The binder covers a surface of helices and loops on the 8-oxoguanine DNA glycosylase/AP lyase of Caldiarchaeum subterraneum, a DNA repair enzyme. Lysines and arginines dot this surface, interspersed with aromatic side chains and exposed backbone. Every structure and binding outcome described here comes from computation, with nothing measured.

The target sequence: MKTSAVLSKLPLYRDEIRVVVQQFRRNFFDDDRVLEELVYCLCTPQTKALCALTAVEKLFDKGALWQGEISRIESVLRNSGVRFHRTKARHIVDALKMFGDVLAVVRSGRSHVEIRRFLVDVVVGLGMKEASHFLRNIGFDGLAILDRHILRYMAANRIINKVDSPFSPWRYLDYERKFVSHAEKIGLTPAELDLLIWASATGRVLK

The starting binder, a 75-residue minibinder: EEIFDRDEDFNDIGDVAYDSYYSGMGLGKDSFTDKDLKEWLKEYDKENGGKKTFTDDELEDANEKFVKFIKKKKQ

The binder meets the target mainly through its N-terminal loop, helix 1 with the loop after it, and helix 3. Swaps always refer to binder residues, and each design is compared with the parent sequence, the best one so far.

The predicted interface for F32->Y + D56->E + E60->P is far worse than the parent's. No reliable pose emerges, so only the old contacts can guide us. F32 rests on target F167, D56 pairs with target R83, and E60 forms a salt bridge to target R86 and hydrogen bonds to the backbone there and at T87. Proline cannot supply these bonds and may distort helix 3, making it the leading suspect of the three.

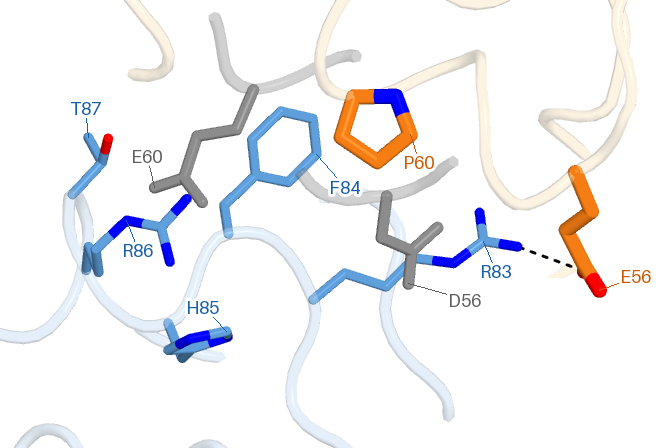
E60->P and D56->E beside target R83 to T87, with old side chains gray, new ones orange and target residues blue. The close-ups each come from a single predicted structure, whose polar contacts are dashed; the text goes by what most predictions agree on, which may be fewer bonds.

With R6->I + D15->N, engagement with the target likely remains steady. In the N-terminal loop, R6 bridges to target D147 and D194 and lies against W198, whereas isoleucine only grazes target R152. In helix 1, N15 turns a salt bridge with target R148 into a hydrogen bond. The arginine seems surprisingly dispensable, perhaps because its closeness to positively charged target R136 offsets its benefits. The parent stays.

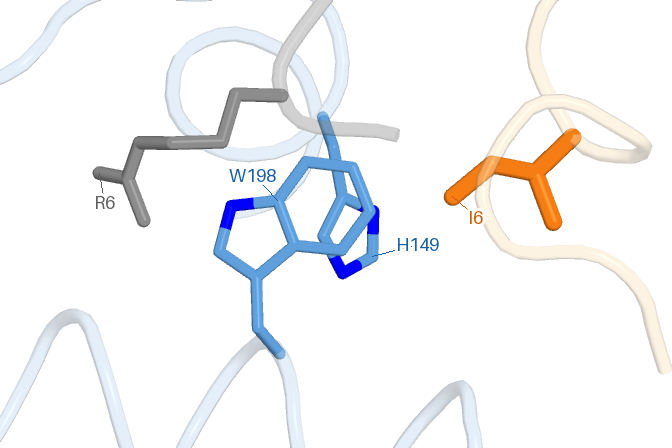
R6->I near target H149 and W198, with the old binder laid onto the new pose.

Under E8->D + Y18->A, predicted binding stays put, and so does the parent. The shorter acid at loop position 8 keeps the salt bridge to target R152 and adds one to R148, which binder D15 releases. Alanine in helix 1 gives up the tyrosine's hydrogen bonds to target S165 and its contact with F167. Gains and losses may cancel.

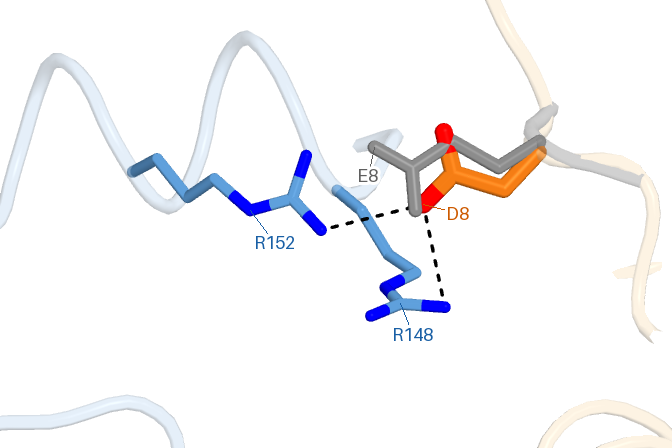
E8->D with target R148 and R152.

The R6->K + S31->E variant's predicted affinity is about the same as the parent's. Lysine keeps the charge but finds no lasting partner, while E31, in the loop after helix 1, settles against target P169 as the pose shifts. Again the modelled interface copes without R6, and the parent is retained.

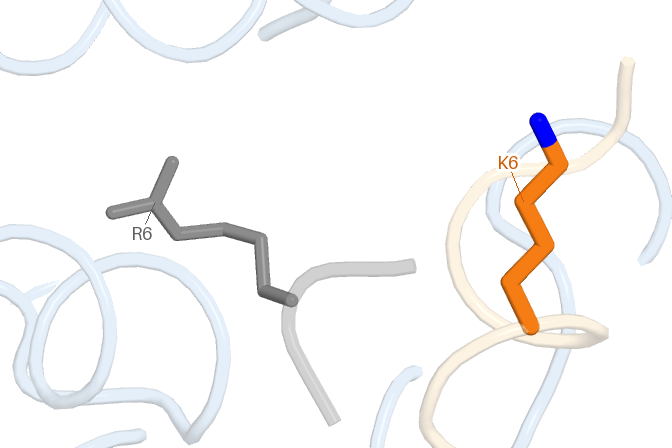
R6->K, with the old binder laid onto the new pose and no target residue near enough to draw.

Swap in D9->E + G28->N and the model predicts a stronger binder. Both loop positions previously only brush the target. The longer E9 reaches target K48 with a salt bridge and a hydrogen bond to its backbone, while N28 hydrogen-bonds to the backbone of target V120, V123, G125 and L126. An amide suits exposed backbone because it both donates and accepts hydrogen bonds. Either swap could be responsible, and both enter the parent sequence.

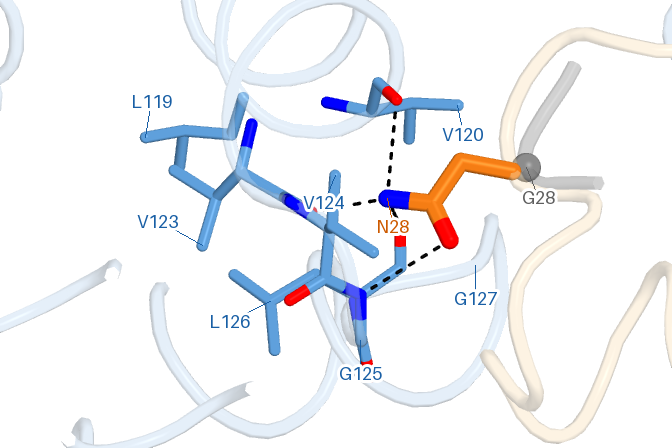
G28->N beside target V120 and V123 to G127.

The interface for D7->N + E9->D + F10->P is likely on a par with the parent's. N7 exchanges a salt bridge with target K129 for a backbone-mediated hydrogen bond to R148, and the shortened D9 loses its hold on target K48. P10 leaves target Q46 but preserves the backbone bond to R83. Binder F4 gains contact with target T44 and H133, which may compensate. None of these swaps is kept.

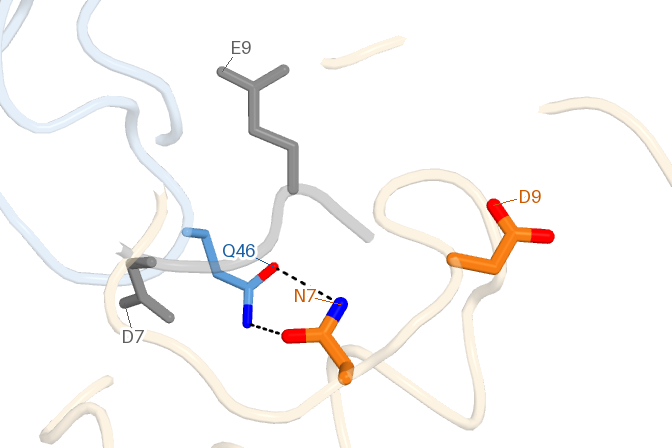
D7->N and E9->D near target Q46, with the old binder laid onto the new pose.

For D7->N + D36->E, engagement likely intensifies. D7 pairs with target K129 but also sits near the like charge of E130. Neutral N7 escapes that repulsion and hydrogen-bonds to the backbone of target T44 and T47. Position 36, in helix 2, has no steady contact either way, so N7 is the more plausible cause, though the previous design shows that its benefit may depend on its neighbors. Both swaps carry forward.

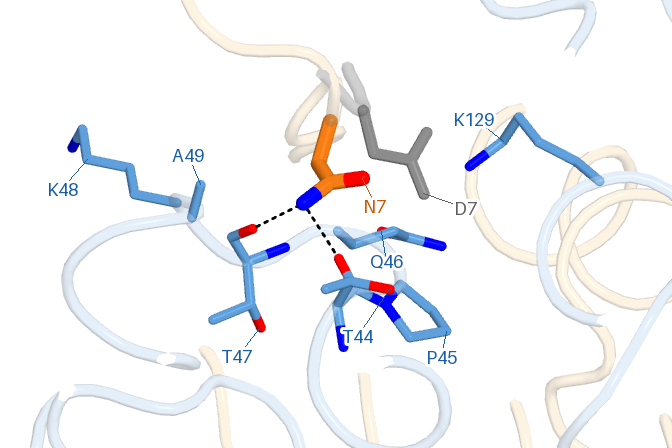
D7->N among target T44 to A49 and K129.

With F10->P + D15->L, predicted binding goes down. Proline loses the contact with target Q46 and, this time, the backbone bond to R83, while binder E9 loses its salt bridge to target K48. Position 15 has no steady contact before or after. Since P10 was tolerated earlier, the cost may lie in the leucine or in this particular combination. The parent stands.

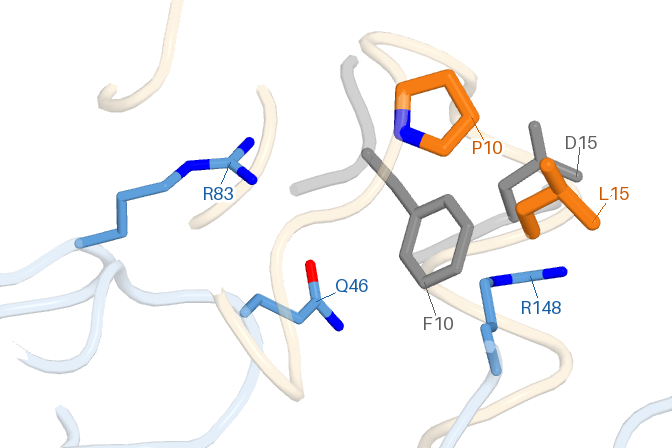
F10->P and D15->L with target Q46, R83 and R148.

Seemingly, M25->P + W40->Y leaves the modelled affinity about the same. Just beyond helix 1, M25 lies against target P45, F84, T87 and K88, whereas the compact proline only skims the surface. Position 40, in helix 2, has no steady contact with either ring. The methionine's packing appears expendable, and the parent is unchanged.

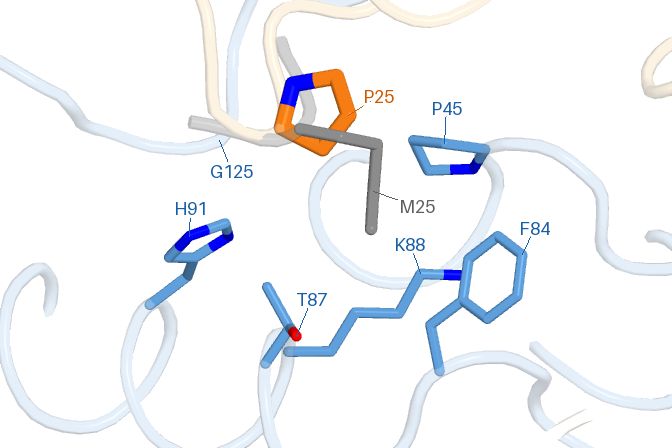
M25->P near target P45, F84, T87 and K88.

Swap in V16->S + M25->P and the binder is expected to end up stronger. In helix 1, valine's contact with target F84 gives way to serine's hydrogen bonds with Q46, whose amide suits a small polar partner. P25 makes no lasting contact. Its neutral showing in the last design points toward the serine, although neither swap is tested alone. Both join the parent sequence.

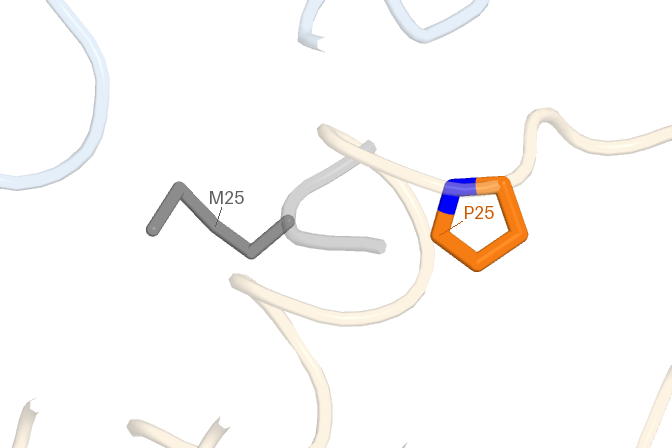
M25->P, with the old binder laid onto the new pose and no target residue within drawing range.

The predicted interface for D15->L + G26->L is far worse than the parent's. L26, in the loop after helix 1, reaches target T87, where glycine only grazed V120, and L15 again finds no partner. Elsewhere, binder S23 loses its backbone bond to target L126, and F4 leaves target T202. These changes hardly explain so large a drop, and both swaps are discarded.

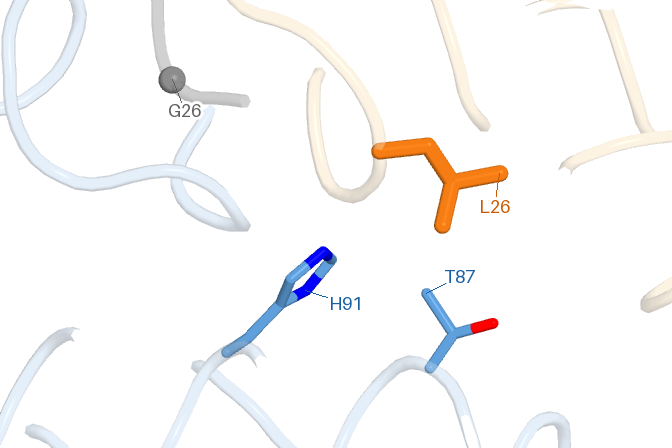
G26->L near target T87 and H91, with the old binder laid onto the new pose.

The G26->L + E43->K variant's engagement likely fades. Neither L26 nor position 43, in helix 2, holds a steady contact, and the same S23 and F4 contacts disappear. Replacing a flexible glycine may disturb the neighboring backbone, while the added lysine makes the binder less complementary to a basic surface. The parent remains.

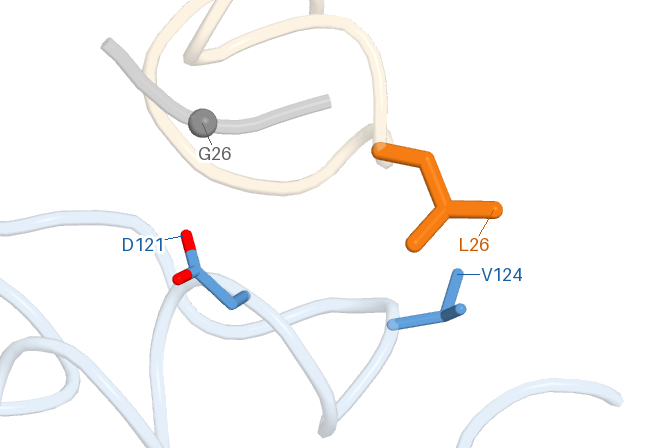
G26->L near target D121 and V124, with the old binder laid onto the new pose.

With I3->Y + S23->N + G26->L, predicted binding goes up. The pose shifts, and L26 now nestles against target F84 and T87, a natural setting for a hydrophobic side chain. S23 had bonded to target L126, G127 and E130, whereas N23 hydrogen-bonds to the backbone of target F167. Y3, near the N-terminus, makes no steady contact. Perhaps leucine helps only when position 23 also changes, but the three swaps cannot be separated. All pass into the parent sequence.

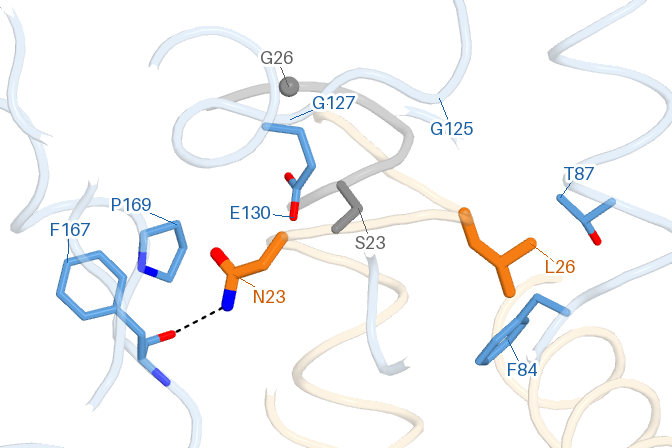
S23->N and G26->L with target F84, T87, E130 and F167.

The F10->N + L59->A variant's predicted affinity is far lower, and the model cannot place it with confidence. In the parent, F10 lies against target Q46 and P166, and L59 in helix 3 rests on target R83. Both swaps remove hydrophobic bulk, which may support the binder's fold as well as the interface. Neither is kept.

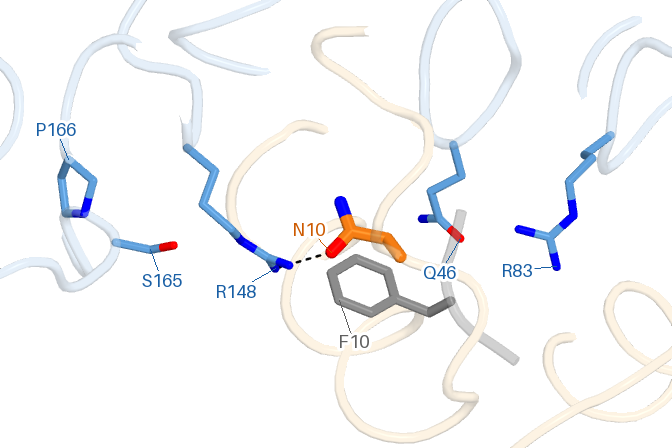
F10->N near target Q46, R83 and P166.

Swap in R6->Q + D15->H and the prediction is a much weaker binder, again without a trustworthy pose. Glutamine cannot form R6's salt bridges to target D147 and D194, and histidine adds bulk where D15 meets target P166. Earlier designs tolerate losing R6, so either H15 is costly or the current pose relies more on the arginine. The parent is retained.

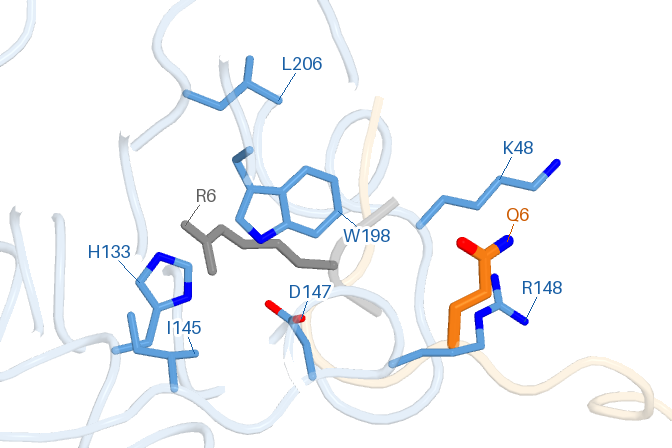
R6->Q near target D147 and W198, with the variant laid onto the earlier design's pose.

The interface for E8->V + L27->W is likely far worse than the parent's. Valine still touches target R148 but cannot form the salt bridge, and neighboring E9 loses its own with target R83. In the loop after helix 1, tryptophan extends leucine's contacts around target L126 and G127 to V120, M128 and P169. The wider contact may not repay the lost charge pairs, or the ring may crowd the loop. Both swaps are dropped.

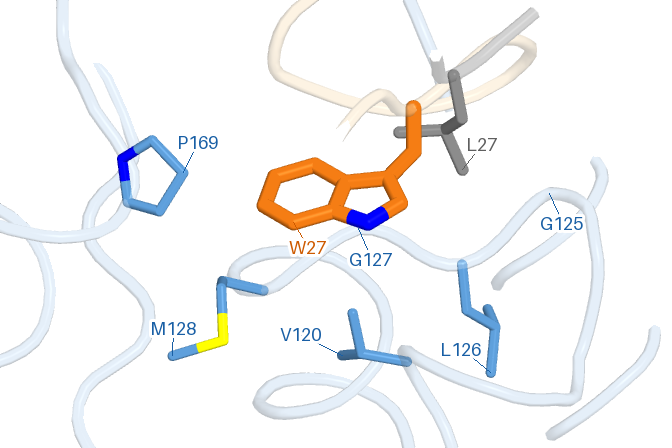
E8 is outside this close-up's focus, which is L27->W beside target V120, G125 to M128 and P169.

The best design carries I3->Y + D7->N + D9->E + V16->S + S23->N + M25->P + G26->L + G28->N + D36->E. Its interface is confidently modelled, and it is predicted to bind far better than the start.

Its sequence: EEYFDRNEEFNDIGDSAYDSYYNGPLLNKDSFTDKELKEWLKEYDKENGGKKTFTDDELEDANEKFVKFIKKKKQ

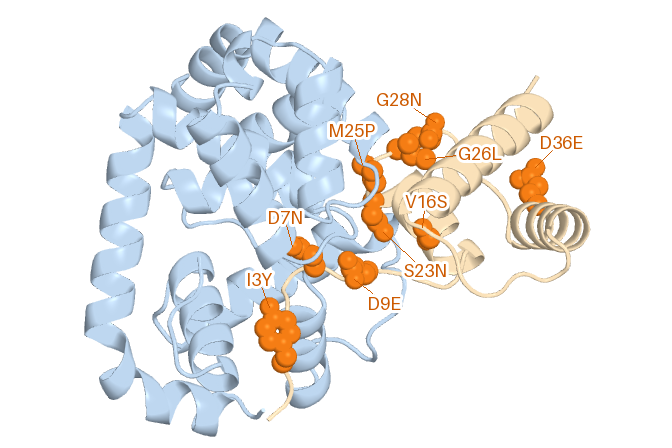
The final complex, with the target pale blue, the binder pale orange and side chains that differ from the start as orange spheres.

For this target, the predictions favor acids facing its arginines: binder E8 at target R148, E9 and D56 at R83, and D57, E60 and D61 at R86. They favor neutral polar side chains at binder positions 7, 16 and 23, bonding to target T47, Q46 and F167 respectively. Hydrophobic contact comes from binder F4 on target W198, F10 on P166, L26 on F84, L27 on the L126 loop and L59 on R83. Binder N28 arrives with an improvement but has no steady contact in the final pose.

The predictions argue against proline at binder position 60, leucine or histidine at 15, removing the charge at 8, tryptophan at 27, and shrinking 10 and 59 together. Each warning comes from combined swaps, so it marks a suspect only. Positions 6 and 26 appear to depend on their surroundings, and are best judged together with the pose and the residues around them.